A tryptophan, set on a helix among leucine and isoleucine side chains, marks the site addressed here on an archaeal DUF3795 domain-containing protein. The binder is a nanobody, and both chains are numbered sequentially, without an antibody numbering scheme. Every structure and effect on binding is computed rather than measured.

The target sequence is: MAEAIAYCGLDCSKCDAFIATQTEDLERMEQIAERWTRELGAQFTAQDTVCGGCLSSRISGWCQRICLIRPCAEKRGVETCAHCSDYQCEKLERFLSDEPKAREYLEATKKSLLDTN

The starting nanobody, which serves as the first parent sequence, is: QVQLAESGGGLVQAGGSLRLSCAASGRTSHLTAMGWFRQAPGKERDFVAGIFTYTGYTYYADSVKGRFTITRDNYKNTLYLQMDSLKPEDTAVYYCKGVKFDHGGGFSDIVWGQGTLVTVSS

Co-folded model of the target and the binder:
């Protein structure tokens, strides 16, 4: 079973866009796009909600616009931010300040890496 | 908690310029996007301009493209709207908005300022 955990420790399996993509739920995609458009003002379509998860080649238009972590992790070729030599860098720490479960995941991953090496 | 306070509204002649400010206080680092909305008399609140705070990507309503510029000063925690070539149709109460994306697929924090009135006379 492939994990749905992002580079930053977020659980993609709890994201509406990921769930709608996994279930091929076109109506849910339209509803998500309408909500994003309403709250953000930017125009989103159902196509913008298609997301195969952070580690996939297709991420949602929302994630494309907001995230600085994924481009960094991909450029560095790390499995997660816990695998990065600059773990706890400024951009990650700013993100994690409001994401305790993602932080918990990365800390557990880091501890596991130290224990096995 | 985030609090937003707009300033800079006033009366200006058509063709003029005005700069709005939105001072953000509290836990502003959590906001995923900020923006400006406006409400003309008797109308619904409409989108004007937005910025994604982490990337700095900006976007605009078609009616203001090329005339308005949104910027954000992360050091001062202040959002700006530079309004140039103002038209009477731009008359509205302008509201600052901030949102935090809930990583379960929604918006877990939606904050509005109290608004600042902009009147554009012909």
């Amino acid at each position: 079973m492939a994990e749905a955990i992002a580079y930053c420790g977020l659980d993609c399996s709890k994201c509406d866009a990921f769930i709608a993509t996994q279930t091929e739920d076109l109506e849910r995609m339209e509803q998500i796009a309408e909500r994003w458009t309403r709250e953000l003002g930017a125009q989103f379509t159902a196509q913008d909600t298609v997301c195969g998860g952070c580690l996939s080649s297709r991420i949602s238009g929302w994630c494309q616009r907001i995230c600085l972590i994924r481009p960094c992790a991909e450029k560095r070729g790390v499995e997660t931010c816990a695998h990065c030599s600059d773990y706890q860098c400024e951009k990650l720490e700013r993100f994690l300040s409001d994401e305790p479960k993602a932080r918990e995941y990365l800390e557990a991953t880091k501890k596991s890496l130290l224990d096995t090496n | 908690q985030v609090q937003l306070a707009e300033s800079g509204g006033g009366l200006v002649q058509a063709g003029g310029s005005l700069r709005l400010s939105c001072a953000a206080s509290g836990r502003t680092s959590h906001l995923t996007a900020m923006g400006w909305f406006r409400q003309a008399p008797g109308k619904e609140r409409d989108f004007v301009a937005g910025i994604f705070t982490y990337t700095g990507y900006t976007y605009y309503a078609d009616s203001v493209k090329g005339r308005f510029t949104i910027t954000r000063d992360n050091y001062k925690n202040t959002l700006y709207l530079q309004m140039d070539s103002l038209k009477p149709e731009d008359t509205a109460v302008y509201y600052c908005k901030g949102v935090k994306f809930d990583h379960g697929g929604g918006f877990s924090d939606i904050v509005w300022g109290q608004g600042t009135l902009v009147t554009v006379s012909s």

That tryptophan, Trp62, forms a hydrophobic surface with target Leu40, Ile66 and Leu68, bordered by the charged Arg35, Glu39, Arg94 and Asp98. The nanobody's CDR1 reaches toward target Asp98, CDR2 spans the surface from Leu40 to Leu68, and CDR3 covers Trp62 and the helix bearing Glu39.

The first mutant combines F101W and G105Y in CDR3, where Phe101 rests on target Trp62 and the Gly105 backbone hydrogen-bonds to target Arg35. Predicted affinity is essentially unchanged. Trp101 spreads onto target Trp36 and Leu40, but Tyr105 loses the hydrogen bond and binder Ile110 leaves target Glu39, so gains and losses may cancel.

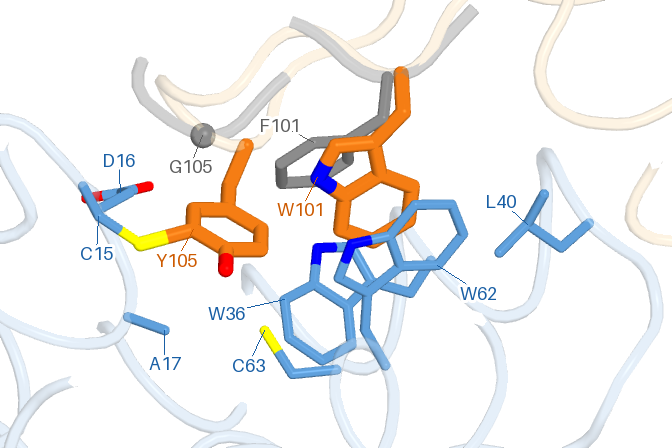
G105Y and F101W, with old side chains in gray, new ones in orange, and target residues including Asp16, Trp36 and Trp62 in blue. Here and below, any dashes link polar atoms that lie close in one sampled model; some don't hold up in repeat predictions, and the text doesn't count them.

R27H alters an arginine salt-bridged to target Asp98, and the accompanying Y54I replaces a tyrosine that grazes target Ile66, Leu68, Arg94 and Phe95. The predicted effect is neutral. His27 finds no lasting partner, while Ile54 settles against Leu68, perhaps compensating for the lost salt bridge.

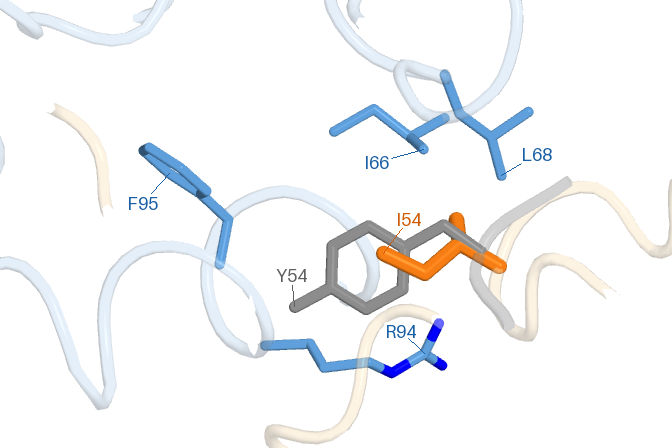
Y54I beside target Ile66, Leu68, Arg94 and Phe95.

T55Y and Y59S change two CDR2 residues that hydrogen-bond to the target backbone, Thr55 at Arg65 and Tyr59 at Leu40. The pair is predicted to impair binding severely. No reliable complex emerges, so new contacts cannot be described, although loss of both bonds is a plausible cause.

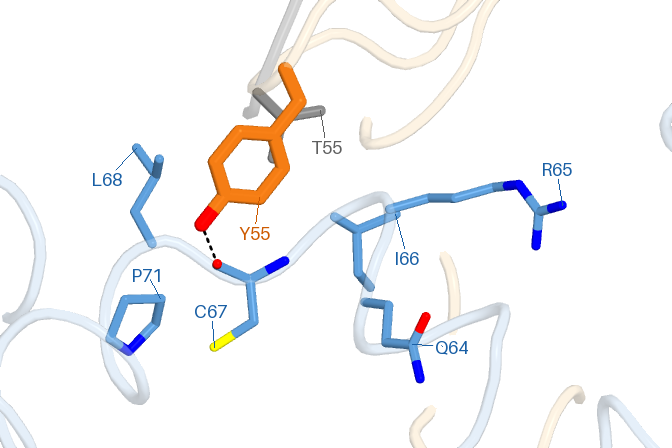
T55Y with target Arg65, Ile66 and Leu68.

In the mutant carrying G105D and F107Y, the original glycine bonds to target Arg35, and the phenylalanine lies across target Arg35, Trp36, Glu39 and Leu40. The modelled interface deteriorates. Asp105 only brushes target Lys14, Tyr107 disengages, and binder Lys97 loses its salt bridge to Glu39. Either the added hydroxyl or the new charge may displace the loop.

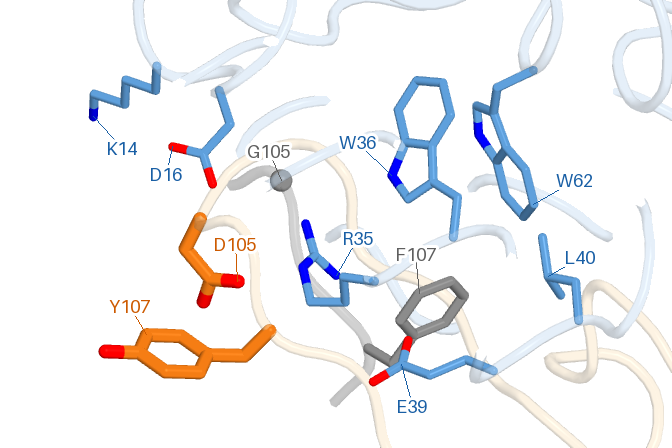
F107Y and G105D near target Lys14, Arg35, Trp36 and Glu39.

T55M replaces the threonine that bonds to target Arg65 and touches Ile66 and Leu68, while I110V shortens a side chain resting on target Glu39. Predicted affinity falls. Met55 retains the hydrophobic contacts but has no hydroxyl for the backbone bond, and Val110 scarcely reaches Glu39. Either loss could be responsible.

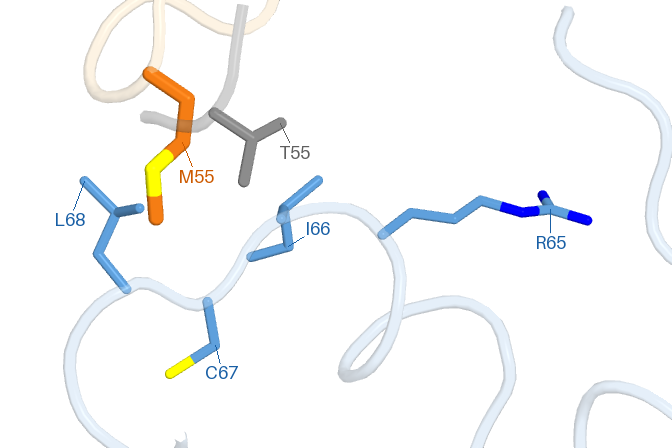
T55M alongside target Arg65, Ile66, Cys67 and Leu68.

The single mutation Y54E puts an acid in place of the tyrosine lying loosely near target Leu68 and Arg94. It is predicted to improve binding and enters the parent sequence. Glu54 leans on Leu68 and forms a salt bridge with Arg94. Since isoleucine also reaches Leu68 in a mutant with no net benefit, the charge pair is the likelier source of the gain.

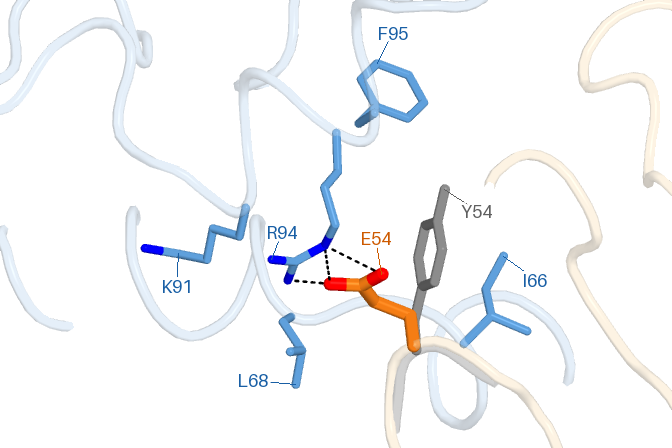
Y54E among target Leu68, Lys91, Arg94 and Phe95.

On this background, T32S, G104K and I110F are made together. Thr32 contacts target Trp62 and Ile66, Gly104 skims target Lys14 to Asp16, and Ile110 meets target Glu39. Predicted affinity holds level. Ser32 loses its contacts, Lys104 lies along target Leu10, Lys14 and Cys15, and Phe110 stays on Glu39. Added contact at the rim may offset looser packing around Trp62.

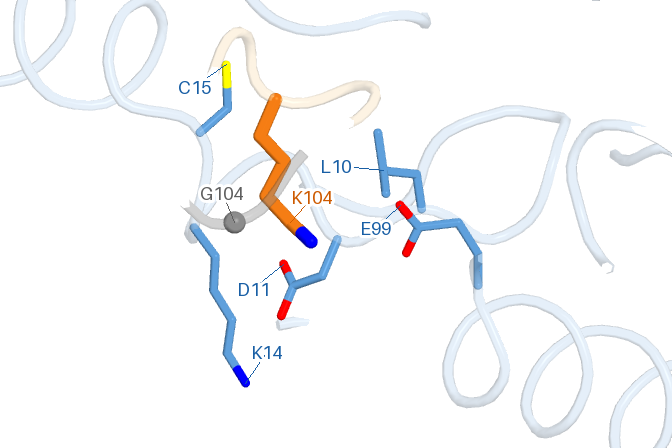
G104K near target Leu10, Lys14 and Cys15, with the old binder superimposed on the new pose.

F52W, Y59K and F101L exchange three aromatic residues. On the target, Phe52 touches Leu40, Trp62, Arg65 and Ile66, Tyr59 bonds to Leu40, and Phe101 now meets Trp36 and Trp62. The combination is predicted to destabilize the complex markedly. Trp52 loses Arg65, Lys59 keeps only target Ala42, and Leu101 keeps only Trp62. The hydrogen bonds from binder positions 55 and 59 both disappear, which may explain the size of the penalty.

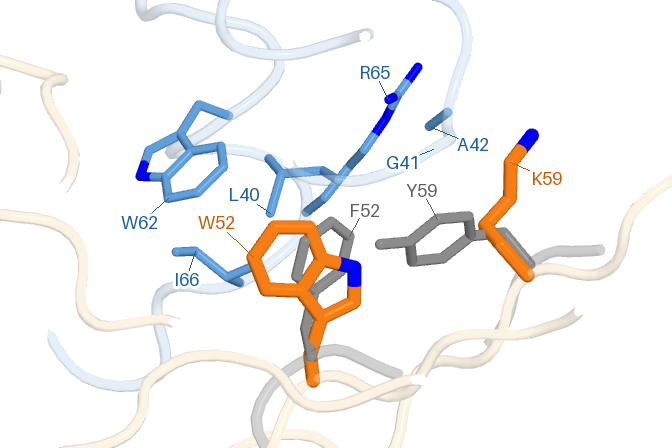
F52W and Y59K facing target Leu40, Ala42, Trp62 and Arg65.

Another mutant joins Y57N, K97T and F101V. Tyr57 has only marginal contact with target Arg65, whereas Lys97 holds target Glu39 by a salt bridge and a bond to its backbone, and Phe101 adjoins target Trp36 and Trp62. The predicted effect is strongly negative. The nanobody cannot be placed with confidence. Removal of the lysine and of the aromatic ring are both reasonable suspects.

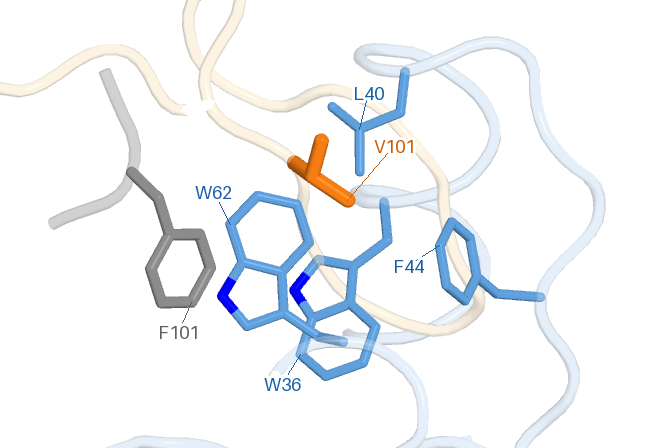
F101V near target Trp36, Leu40, Phe44 and Trp62, with the mutant superimposed on the earlier design's pose.

Y59S alone removes the ring that lies against target Leu40 and Ala42 and presents a hydroxyl to the Leu40 backbone. This mutation is predicted to impair binding. Ser59 retains only Ala42, and new contacts from binder Tyr57 and Val99 do not make up the difference. Serine also has a hydroxyl but is probably too short to deliver it.

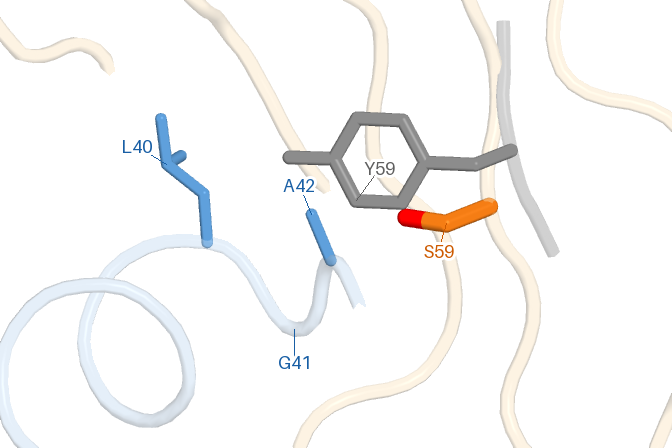
Y59S opposite target Leu40, Gly41 and Ala42.

G106E adds an acidic side chain where the binder's glycine lightly touches target Arg35. The modelled interface neither improves nor deteriorates. Glu106 remains at the fringe of Arg35 and forms no salt bridge, suggesting that a nearby opposite charge is not enough.

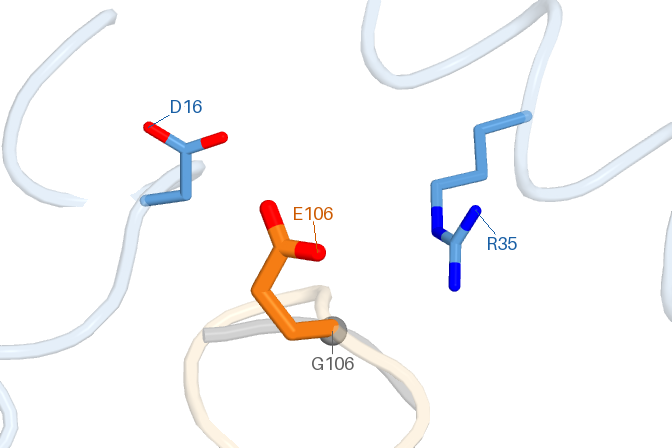
G106E with target Asp16 and Arg35.

F52Y adds a hydroxyl to the ring seated among target Leu40, Trp62, Arg65 and Ile66. There is little change in predicted affinity. Tyr52 keeps all these partners except Leu40, so the ring appears to do much the same work.

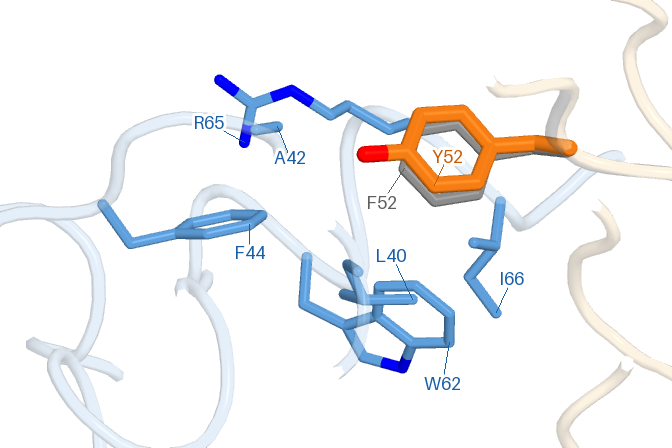
F52Y amid target Leu40, Trp62, Arg65 and Ile66.

T55L, Y59S and G104V alter the CDR2 residues bonded to target Arg65 and Leu40, along with the glycine near target Lys14. Predicted affinity falls steeply. Leu55 lies against target Arg65, Ile66 and Leu68, Ser59 touches Ala42 and Val104 reaches Lys14, but both backbone bonds are gone. The penalty exceeds that of Y59S alone, consistent with hydrophobic contact being a poor substitute for the Thr55 hydroxyl.

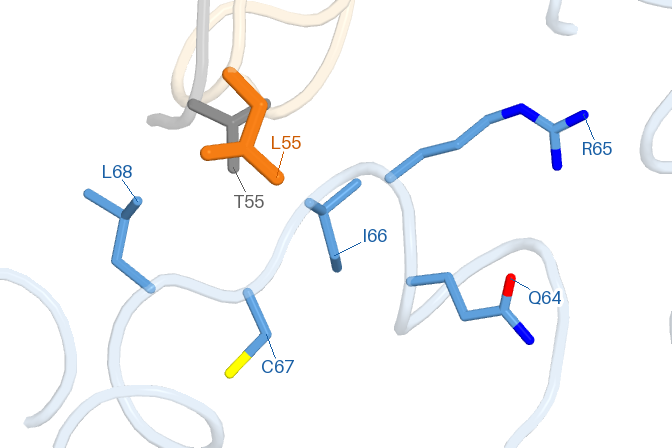
T55L along the target segment from Gln64 to Leu68.

T32Y enlarges the CDR1 residue on target Trp62 and Ile66, and G106D replaces the glycine at the edge of target Arg35. Together they are predicted to stabilize the complex, and both join Y54E in the parent sequence. Tyr32 and Asp106 keep the partners of their predecessors, so the contacts do not explain the gain. The larger ring may cover the hydrophobic surface better, but its contribution is not isolated.

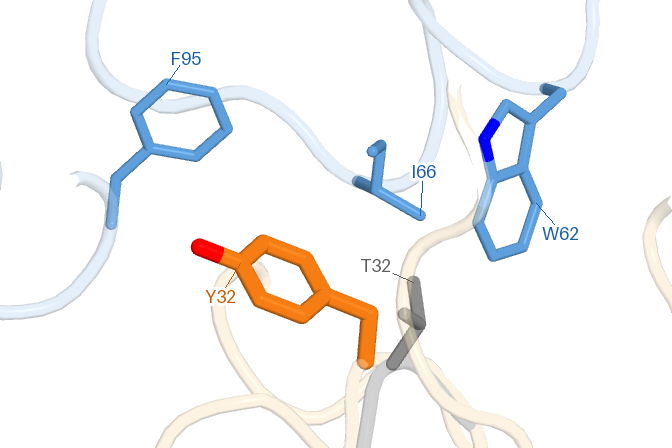
T32Y beside target Trp62, Ile66 and Phe95.

F101L is then made by itself, at a ring that in this parent sequence touches target Trp62 and Ile66. The predicted effect is negative. Leu101 keeps Trp62 but loses Ile66, although binder Gly105 gains a backbone hydrogen bond to target Trp36. In this loop context, the smaller side chain probably fills the space less well.

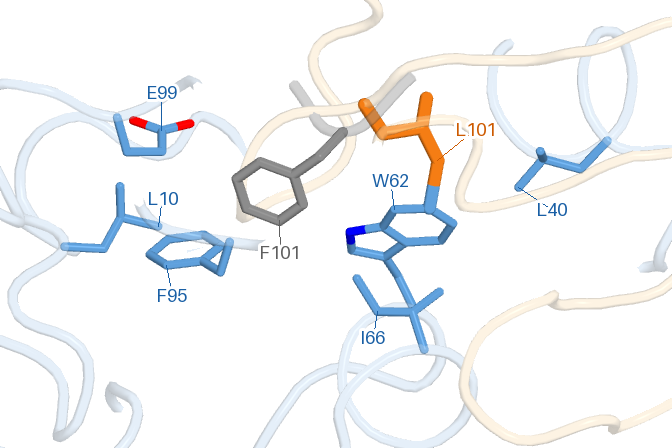
F101L surrounded by target Leu40, Trp62, Ile66 and Phe95.

K97L, G105L and F107P all fall in CDR3. Lys97 pairs with target Glu39, Gly105 now grazes target Asp16, and Phe107 contacts target Glu39, Leu40 and Trp62 while its backbone bonds to Arg35. The modelled interface deteriorates sharply, leaving no dependable arrangement to inspect. Leucine cannot form the salt bridge and proline restricts the backbone, so either could disrupt the loop's fit.

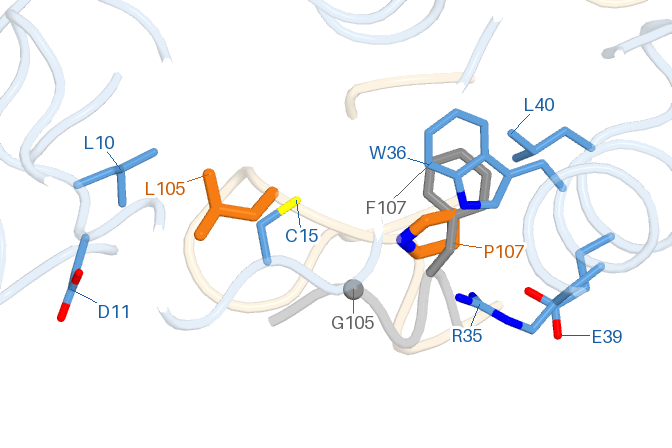
F107P and G105L with target Cys15, Arg35, Trp36 and Glu39.

L31G, F101L and G105L change, respectively, a residue with no stable target partner, the ring on target Trp62 and Ile66, and the glycine near target Asp16. This mutant is predicted to destabilize the complex. Leu101 keeps both partners here, while Gly31 and Leu105 hold none. Binder His30, Phe52 and Thr55 lose packing against target Asp98, Trp62 and Arg65, respectively, suggesting a diffuse loosening.

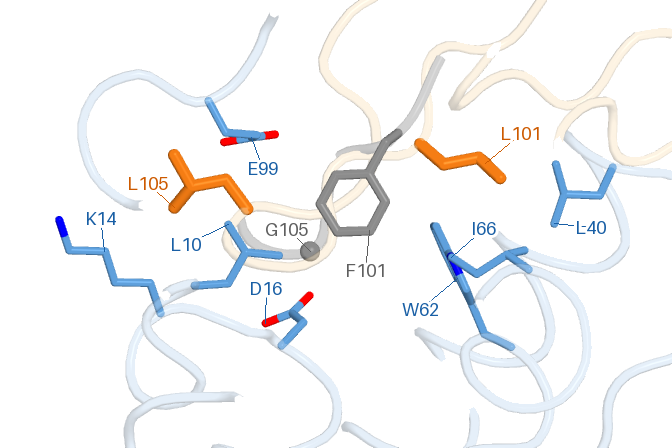
F101L and G105L near target Asp16, Trp62 and Ile66.

F101L is also combined with D102T and F107I. Phe101 rests on target Trp62 and Ile66, Asp102 has no persistent contact, and Phe107 engages target Arg35, Glu39, Leu40 and Trp62. Predicted affinity rises, and all three mutations are retained. Leu101 stays on Trp62, Thr102 brushes it, and Ile107 fits against target Arg35, Trp36 and Glu39. Binder His103 gains a backbone hydrogen bond to Trp62 and contact with target Cys67. Since F101L alone is unfavorable, one or both of its companions probably reseat the loop.

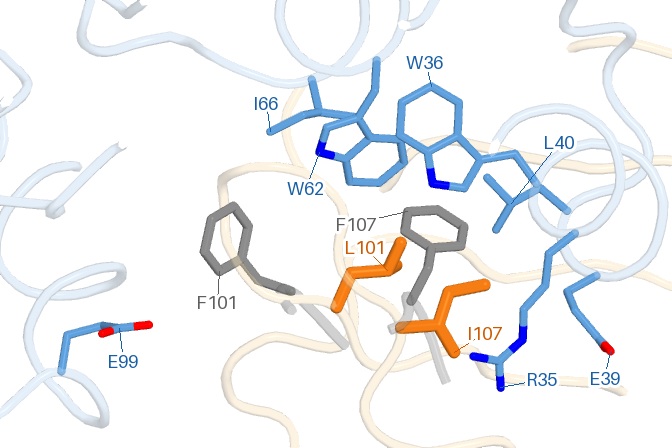
F107I and F101L against target Arg35, Trp36, Glu39 and Trp62.

This mutant is the best design overall and is predicted to bind far better than the starting nanobody. It carries T32Y, Y54E, F101L, D102T, G106D and F107I, giving the sequence: QVQLAESGGGLVQAGGSLRLSCAASGRTSHLYAMGWFRQAPGKERDFVAGIFTETGYTYYADSVKGRFTITRDNYKNTLYLQMDSLKPEDTAVYYCKGVKLTHGGDISDIVWGQGTLVTVSS

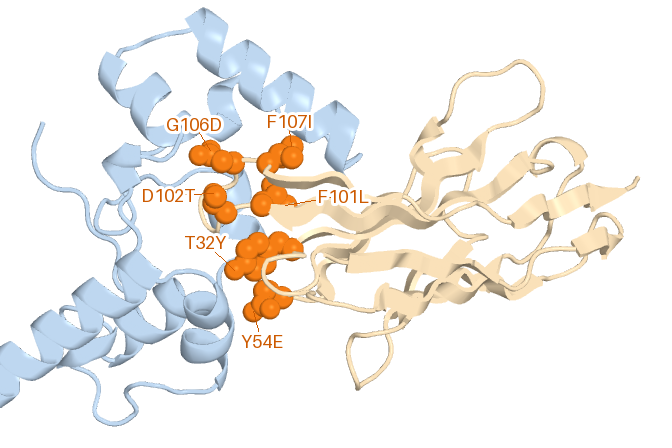
The final complex, with the target in pale blue, the binder in pale orange and side chains that differ from the start as orange spheres.

The predictions favor a binder that covers the hydrophobic surface around target Trp62 and secures its edges with well-placed polar groups. Binder Thr55 and Tyr59 supply hydroxyls at suitable distances from the target backbone at Arg65 and Leu40. Binder Lys97 pairs with target Glu39, and Glu54 with target Arg94, the only gain traced to a single mutation. The salt bridge from binder Arg27 to target Asp98 appears less essential.

Over the hydrophobic surface, the models favor phenylalanine or tyrosine at binder position 52, and tyrosine at 32 in the company of Asp106. Positions 101 and 107 call for sizeable nonpolar side chains chosen with their neighbors, as leucine at 101 is part of a gain only alongside Thr102 and Ile107. Positions 104 and 106 seem more permissive. The changes to avoid are those that give up the hydrogen bonds at 55 and 59, especially both at once. Replacing Lys97 or placing tyrosine or proline at 107 also looks unfavorable for predicted binding, although that evidence comes only from combined mutations.